Scientist: The target is the ribosome maturation factor RimM from Actinomycetes, and the binder is a 79-residue minibinder.
Target: MQVQVARIGKPHGIRGEVTVELFTDAPEERFVRGVIFNTQEHGELTVNQARWNKDTLLLGFAEVPDRNRAEELRGTKLFIETADVEDETEEGWYEHELVGLEVRLAGRKIGVVSALRVMPVQDLLVVTTDDGEEVLVPFVDEIVPEVDPEQGFVLVTPPDGLFELNRESQDGAAD
Starting binder: QNSSSSERYFFKPKPYKESDNDEEMIKEFEEFLEEVKEDFEEDGDESEEYIRKRLRNLKQVFEAVLQRRKERKAKERQQ

This is the structural model for those sequences.
Amino acid sequence: MQVQVARIGKPHGIRGEVTVELFTDAPEERFVRGVIFNTQEHGELTVNQARWNKDTLLLGFAEVPDRNRAEELRGTKLFIETADVEDETEEGWYEHELVGLEVRLAGRKIGVVSALRVMPVQDLLVVTTDDGEEVLVPFVDEIVPEVDPEQGFVLVTPPDGLFELNRESQDGAAD
Amino acid sequence: QNSSSSERYFFKPKPYKESDNDEEMIKEFEEFLEEVKEDFEEDGDESEEYIRKRLRNLKQVFEAVLQRRKERKAKERQQ
């Protein structure tokens, strides 16, 4: 299955570089020298240069040596195979490496990882706080930006109040 | 690698990027909450109060994720 990661925009310069409109959250991982993209009408394009100009990503391709060819490609969609995307996510850990890790929030230990729950869409980290409450934390980098089993910790950046618990005796009143 | 054949493997956390628009992401999140609720109900040993508290915890987290993504996208467009 192919996934669109970009669309070619305007030519830049005379050496065939183009701007691109991005459809991926991880452009620095996708657009590196040597990567091959599929297109629907222009075959394969092989990245030979990728660089940022302010907020705009510029790509050069081996198959696009000059501005004339770059102009012909305006609007072309760039696709990758699903398998290439999956290769970017191979790092991970077994459950036993994660359970027991110290959970840190803003430099303070707030609890430990007590379990993980596998869900169809999103795995959940179960954190048991130092006062014995259990809190579910989605296992996503926006909330869990760092996992370091060798140093023995997990960093979390949850919304304010998630771990403040304490005793939520006010919880029912706030509903 | 442990030799336990039943032990689960968890991939490194990734960005929550299920959708390119907020409505789709909210719908997927609502479906996820329903799956979590069903999973807890199947366990059979969790009280309804406990389940409700956990679903509220997850709602708060996802609302914050949505807000952080909107702010990040707004910054990127201004640059």
The structures and the binding outcomes discussed here are all computed, not measured.

Scientist: The first variant makes four replacements in the binder's N-terminal loop: Gln1His, Lys12Tyr, Pro13Leu and Lys14Ser. How does it do?

Colleague: It scores below the starting design in the predictions, so the start remains the running best. There, binder Lys12 pairs with the target's Glu91 and lies on Trp93, Pro13 sits among Trp93, Phe139, Val140 and Val144, and Lys14 makes a backbone H-bond with Asp141. Gln1 has no steady contact. The model gives no reliable pose for the variant, so its new contacts are unknown. One likely cost is Lys12's positive charge, which tyrosine can't supply to Glu91.

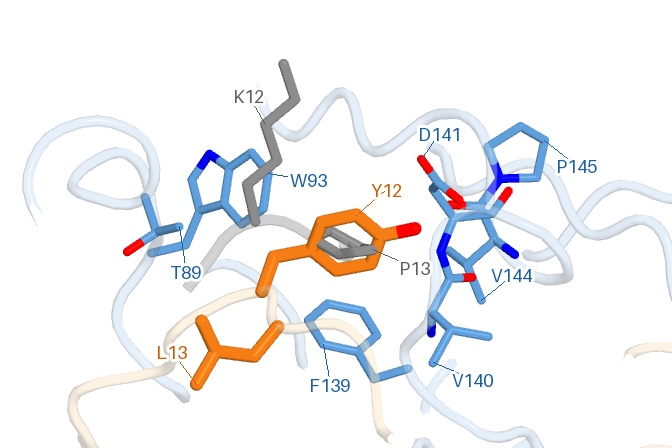
Lys12Tyr and Pro13Leu laid onto the earlier design's pose, with target residues Trp93, Phe139, Val140 and Asp141 among those drawn; old side chains are gray, new ones orange and the target's residues blue. Here and below, any dashes link polar atoms that lie close in one sampled model; the text counts only contacts that most of the models share.

Scientist: Now helix 2 of the binder: Lys53Phe, Asn57Phe, Leu58Val and Arg72Asn.

Colleague: The predicted effect is strongly negative, and none of the four is kept. In the running best, Lys53 and Arg72 form salt bridges with the target's Glu133 and Glu142, Asn57 touches Leu162, and Leu58 fills a greasy patch of Leu124, Leu136 and Pro138. Again the variant's pose can't be trusted. Losing two positive charges opposite acidic residues probably hurts, though the replacements can't be separated.

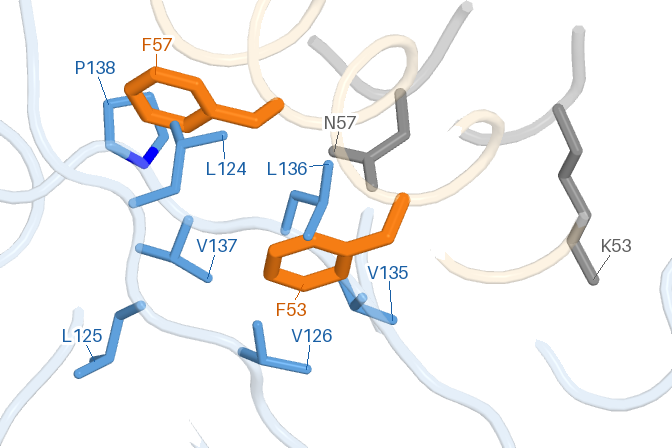
Asn57Phe and Lys53Phe laid onto the earlier design's pose, with target residues Leu124, Leu136 and Pro138 among those drawn.

Scientist: What about Gln1Ser, Glu7Thr and Lys14Gln in the loop, with Phe62Glu on helix 2?

Colleague: This variant is less likely to bind, by the model, and the running best stands. Before the change, Glu7 H-bonds to the target's His96 and rests on Tyr94, Lys14 holds Asp141 through its backbone, and Phe62 covers Pro138. No dependable pose shows what replaces them. Phe62Glu plausibly contributes, since it puts a charge where a nonpolar ring met proline.

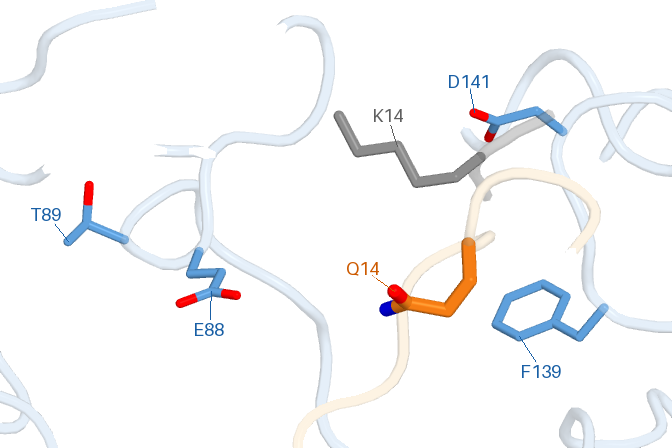
Lys14Gln, with target residues Glu88, Thr89, Phe139 and Asp141 drawn.

Scientist: Next come Arg8Ser in the loop, Glu35Gln on helix 1 and Ala64Gln on helix 2.

Colleague: Predicted binding is reduced, so all three are dropped. Arg8 starts with a backbone H-bond to the target's Glu95 and its side chain against Val118; Glu35 lies on Pro120, and Ala64 on Pro159. The variant's placement is too uncertain to read. Serine's shorter side chain may cover Val118 less well, but the loss can't be pinned on one position.

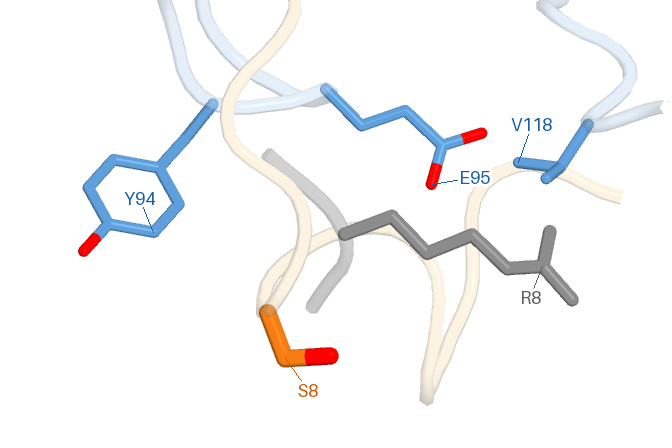
Arg8Ser laid onto the earlier design's pose, with target residues Tyr94, Glu95 and Val118 drawn.

Scientist: Arg8 changes differently here, to leucine: Arg8Leu, with Lys14Arg and Arg68Glu.

Colleague: The calculation disfavors it, and the starting design is still the one to beat. Arg68, on helix 2, H-bonds to the backbone of the target's Glu142, Thr157 and Pro158. Arg8 and Lys14 have the contacts already described. With no reliable pose, the clearest suspect is Arg68Glu, which sets a negative charge beside Glu142.

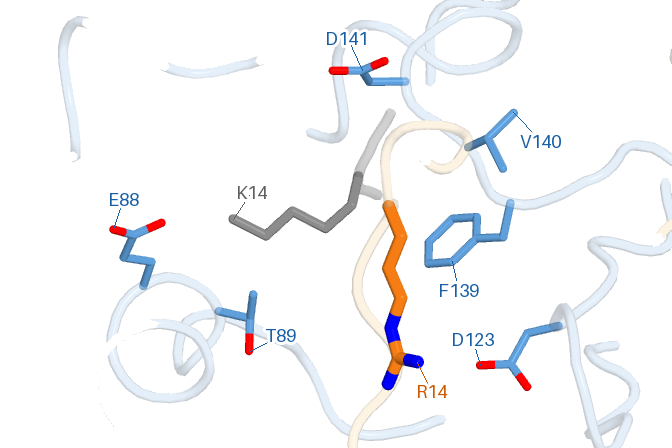
Lys14Arg, with target residues Asp123, Phe139, Val140 and Asp141 among those drawn.

Scientist: Then Phe10Gly in the loop, Glu35Arg on helix 1 and Arg54Gln on helix 2.

Colleague: This one scores above the start, and all three replacements carry forward into a new running best. Phe10 had covered Glu95, Leu98, Leu116, Val118 and Asp123; Gly10 keeps only the backbone H-bond with the target's Trp93. Arg35 just grazes Met119 and Pro120. Gln54 gives up a salt bridge with Glu134 but H-bonds to the backbone of Glu134 and Leu136. The binder also shifts. Fewer contacts at position 10 don't explain a gain, and which replacement drives it is unresolved.

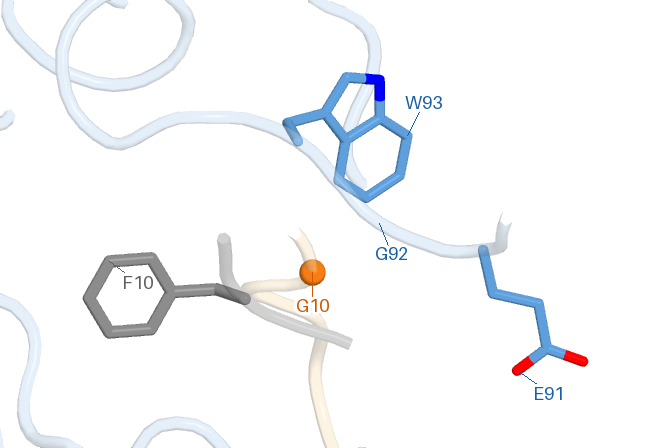
Phe10Gly, with the old binder laid onto the new pose and target residues Glu91, Gly92 and Trp93 drawn.

Scientist: On that new background, consider Tyr9His and Pro15Leu in the loop, with Phe40His on helix 1.

Colleague: Predicted binding falls, and the three are set aside. Tyr9 lies against the target's Asp87, Gly92, Trp93 and Tyr94, whereas His9 makes only light contact. Leu15 gains Val140. Phe40, which rests on Arg117 and Leu136, becomes a histidine with no steady partner. Swapping phenylalanine for a smaller, more polar ring probably weakens the hold on Leu136.

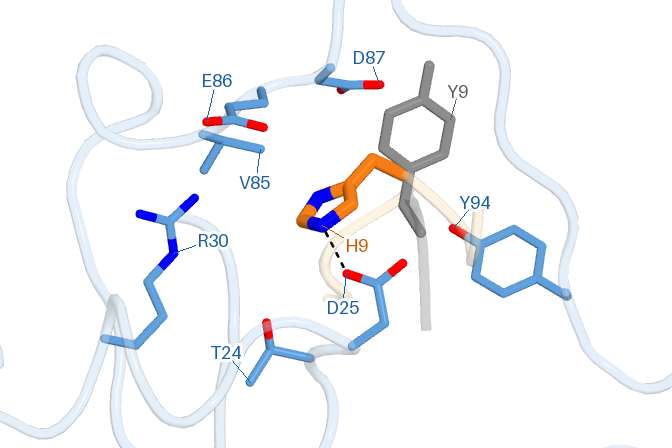
Tyr9His, with target residues Asp25, Asp87 and Tyr94 among those drawn.

Scientist: Does a cluster in the loop fare differently: Ser6Ala, Tyr9Lys, Gly10Phe and Phe11Asn?

Colleague: No, the predicted effect is negative, and the running best is unchanged. Ser6 has no steady contact before or after. Lys9 keeps Gly92, Trp93 and Tyr94, and Phe10 regains the target's Glu95, Leu116, Val118 and Asp123. Those are residues Phe11 had been covering; Asn11 only brushes Thr89, Gly92 and Phe139. Asparagine is a poor stand-in for a nonpolar ring, which may matter here.

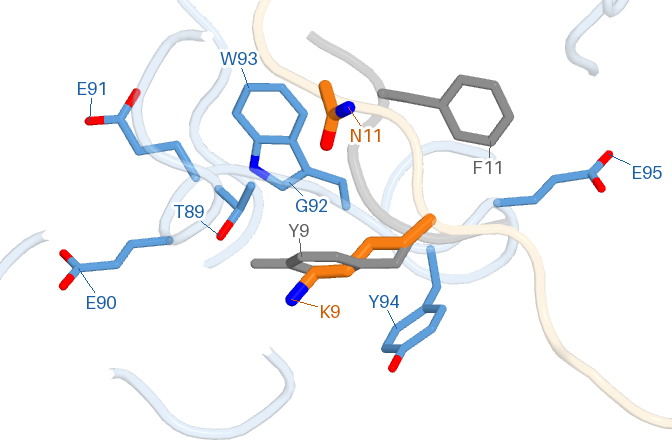
Tyr9Lys and Phe11Asn, with target residues Glu91, Gly92, Trp93 and Tyr94 among those drawn.

Scientist: A smaller step at position 10: Gly10Ala, with Ser5Asp nearby and Lys53Ala on helix 2.

Colleague: Even so, the variant scores below the running best. Ala10 touches the target's Gly92, Trp93 and Tyr94 but loses glycine's backbone H-bond with Trp93. Asp5 reaches nothing steadily. Lys53 was only grazing Glu133, and Ala53 grazes Asn166 instead. The missing backbone bond is a possible cause, not a proven one, because the pose moves too.

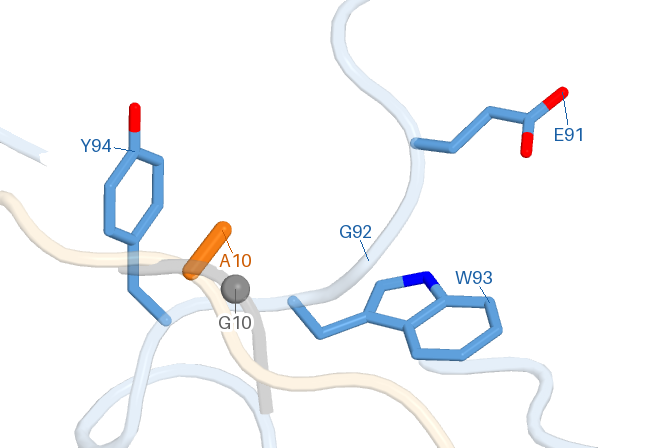
Gly10Ala, with target residues Glu91, Gly92, Trp93 and Tyr94 drawn.

Scientist: And Tyr9Trp with Lys14Glu in the loop, plus Arg35Gln and Val36Leu on helix 1?

Colleague: By the model this is much less likely to bind, so nothing is carried over. Trp9 leaves Gly92, Trp93 and Tyr94 for the target's Trp52. Glu14 loses the backbone H-bonds with Phe139 and Asp141. Gln35 and Leu36 do find contacts, on Pro120 and on Met119 and Leu124, yet these don't rescue the score. A negative residue 14 near Asp141 may be unwelcome.

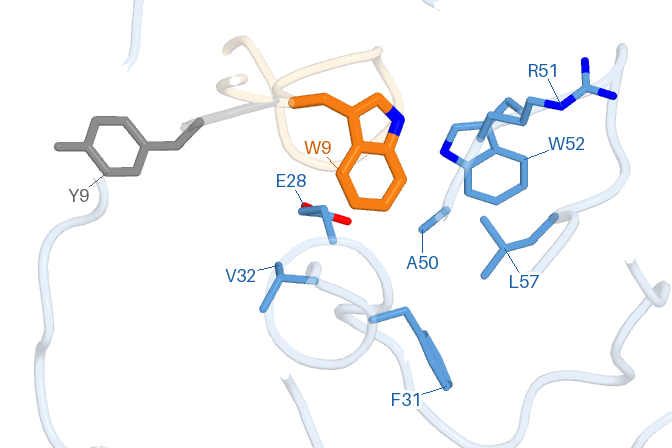
Tyr9Trp, with the old binder laid onto the new pose and target residues Phe31, Arg51 and Trp52 among those drawn.

Scientist: Position 9 again, with a neighbor: Arg8Tyr, Tyr9Lys and Arg35Glu.

Colleague: The calculation favors this variant, and it becomes the running best with all three replacements. Arg8 had a salt bridge with the target's Asp123; Tyr8 lies on Phe23 and Thr24 instead. Lys9 stays on Trp93 and Tyr94 and adds a backbone H-bond with Trp93. Glu35 makes only light contacts. An aromatic residue 8 suits Phe23, which may help, but the three arrive together.

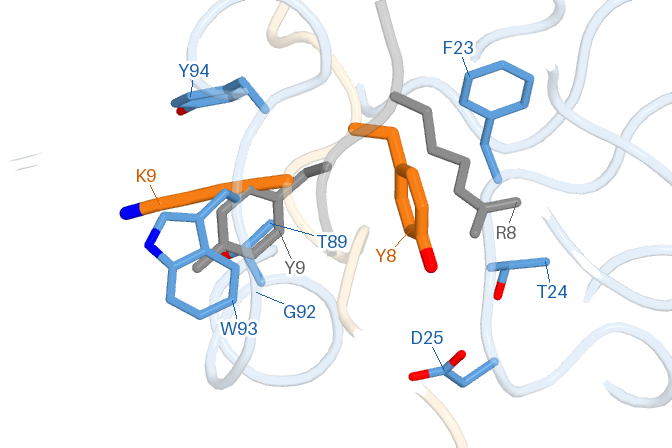
Tyr9Lys and Arg8Tyr, with target residues Phe23, Thr24, Trp93 and Tyr94 among those drawn.

Scientist: How about Asn2Asp and Glu7Ser in the loop, with Phe32Leu on helix 1?

Colleague: Predicted binding drops sharply, and the running best holds. Position 2 has no steady contact either way. Ser7 barely reaches the target's Tyr94, which Glu7 had covered. Leu32 still meets Met119, Gln122 and Leu124, the same three as Phe32. Salt bridges from Lys14 to Asp25 and from Lys17 to Asp55 also disappear, and losing those charge pairs may account for part of the fall.

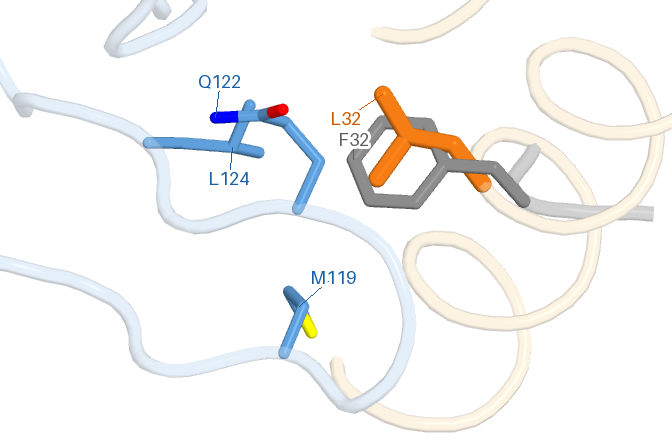
Phe32Leu, with the old binder laid onto the new pose and target residues Met119, Gln122 and Leu124 drawn.

Scientist: The next variant spans both helices: Pro13Gly in the loop, Glu42Met on helix 1, and Tyr50Trp and Gln60Leu on helix 2.

Colleague: Predicted binding is improved, and all four join the running best. Gly13 trades Pro13's nonpolar contacts for a backbone H-bond with the target's Phe139. Met42 settles on His12, Asn53, Thr56 and Leu58. Trp50 H-bonds to the backbone of Glu134 and covers Leu136, while Leu60 lies on Pro159 and Gly161. The added nonpolar surface probably helps, though no single replacement can claim the gain.

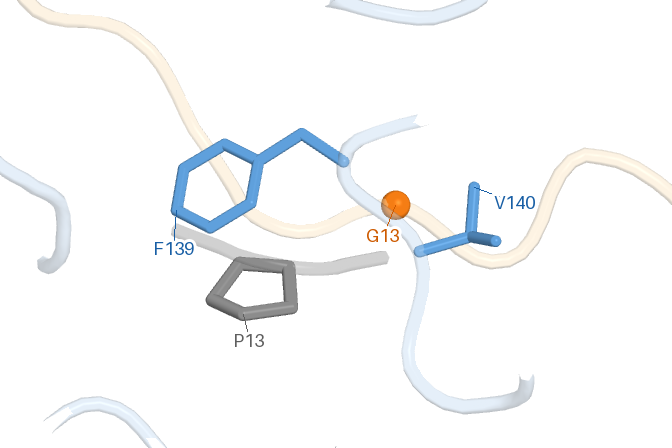
Pro13Gly, with the old binder laid onto the new pose and target residues Phe139 and Val140 drawn.

Scientist: Would larger side chains add to that? Asn2Ser, Gly10Phe and Val61Phe.

Colleague: They don't, by the model: the variant scores below the running best. Phe10 covers the target's Glu95, Leu116, Val118, Asp123 and Phe139, and Phe61 adds Val137 and Pro158 to what Val61 already touches. Ser2 does nothing visible. The contacts therefore don't explain the loss; the pose shifts, and Phe11's backbone H-bond to Asp123 goes.

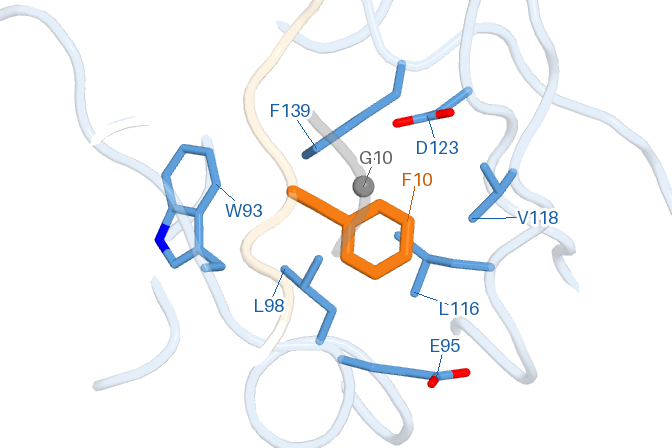
Gly10Phe, with the old binder laid onto the new pose and target residues Glu95, Leu116, Val118 and Phe139 among those drawn.

Scientist: Then Ser3Leu and Glu7Asn in the loop, with Phe40Leu on helix 1.

Colleague: The predicted effect is negative, and these are not retained. Leu3 finds no steady partner. Asn7 only skims the target's Tyr94, where Glu7 also touches His96 despite sitting close to the like-charged Glu95. Leu40 keeps Arg117 and Leu136. Losing phenylalanine's aromatic ring beside Arg117 could matter, but the contacts don't settle it.

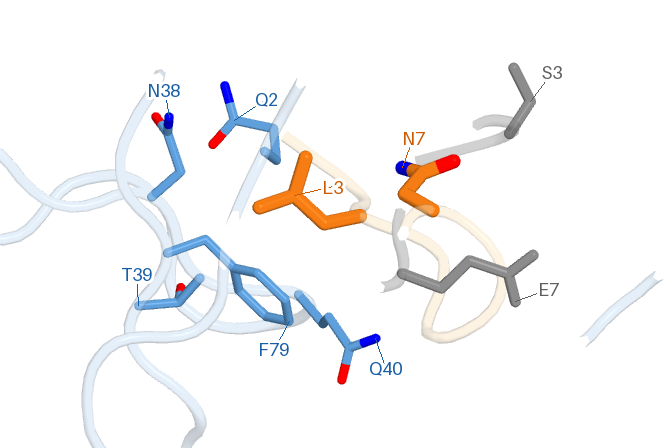
Glu7Asn and Ser3Leu, with the old binder laid onto the new pose and target residues Gln2, Asn38, Thr39, Gln40 and Phe79 drawn.

Scientist: And Tyr8Leu with Phe11Tyr in the loop, plus Glu31Ala on helix 1?

Colleague: This too is disfavored by the calculation, leaving the running best in place. Tyr8 now nestles among the target's Glu28, Ala50, Arg51, Trp52 and Leu57 and H-bonds to the backbone of Phe31; Leu8 keeps only Arg51 and Trp52 and adds Val118. Tyr11 largely preserves Phe11's contacts. Ala31 loses Glu31's salt bridge with Arg15, a likely cost.

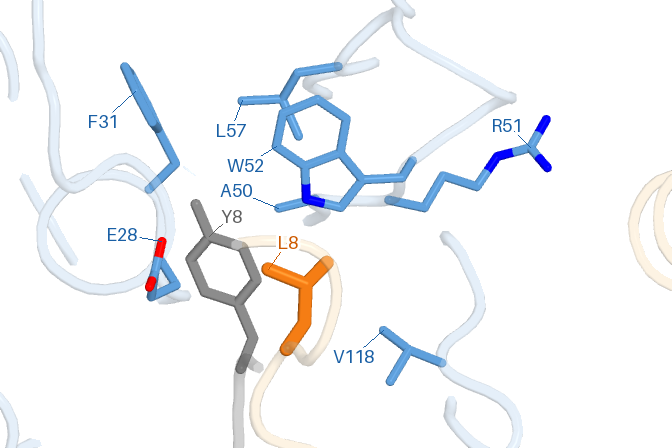
Tyr8Leu, with target residues Phe31, Arg51, Trp52 and Leu57 among those drawn.

Scientist: Which design stands at the end?

Colleague: The variant that brought in Pro13Gly, Glu42Met, Tyr50Trp and Gln60Leu, on top of the earlier gains. It scores far above the start in the predictions.
Final binder: QNSSSSEYKGFKGKPYKESDNDEEMIKEFEEFLEEVKEDFEMDGDESEEWIRKQLRNLKLVFEAVLQRRKERKAKERQQ

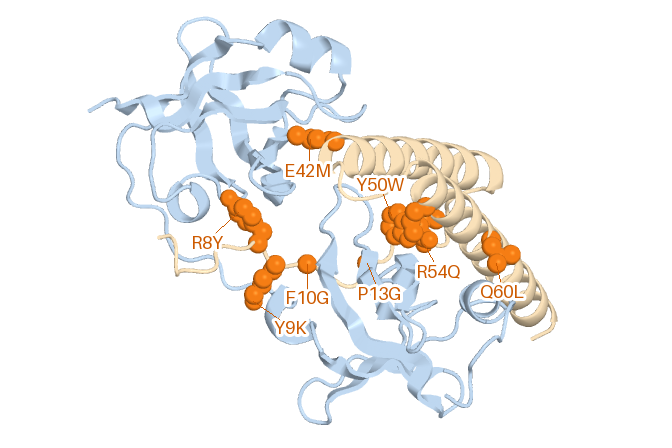
The whole final complex, with the target pale blue, the binder pale orange and the side chains that differ from the start shown as orange spheres.

Scientist: So what does this target want from a binder?

Colleague: The predictions favor a loop that lies along the target's Gly92 to Glu95 strand and Phe139 to Asp141. Keep glycine at 10: alanine and phenylalanine both lose there, though always in company. Lysine suits 12, near acidic Asp141, and tyrosine suits 8, where leucine falls short. Lysine at 9 works beside Tyr8, but lost in an earlier combination.

On helix 1, keep Phe32 and Phe40 on the nonpolar patches, Met42 near Leu58, and acidic residues at 31 and 35 facing Arg15. Position 35 is less certain, since arginine also appeared in a winning variant. On helix 2, Trp50, Leu58, Leu60 and Val61 supply nonpolar contact, while Gln54 and Arg68 H-bond to the target's backbone.

Avoid acidic side chains near Glu142 and Asp141, and polar ones in place of nonpolar contacts. Don't assume that more contact means better predicted binding: phenylalanine at 10 and 61 argues against it. Most of these lessons come from grouped replacements, so they're leads to test one at a time.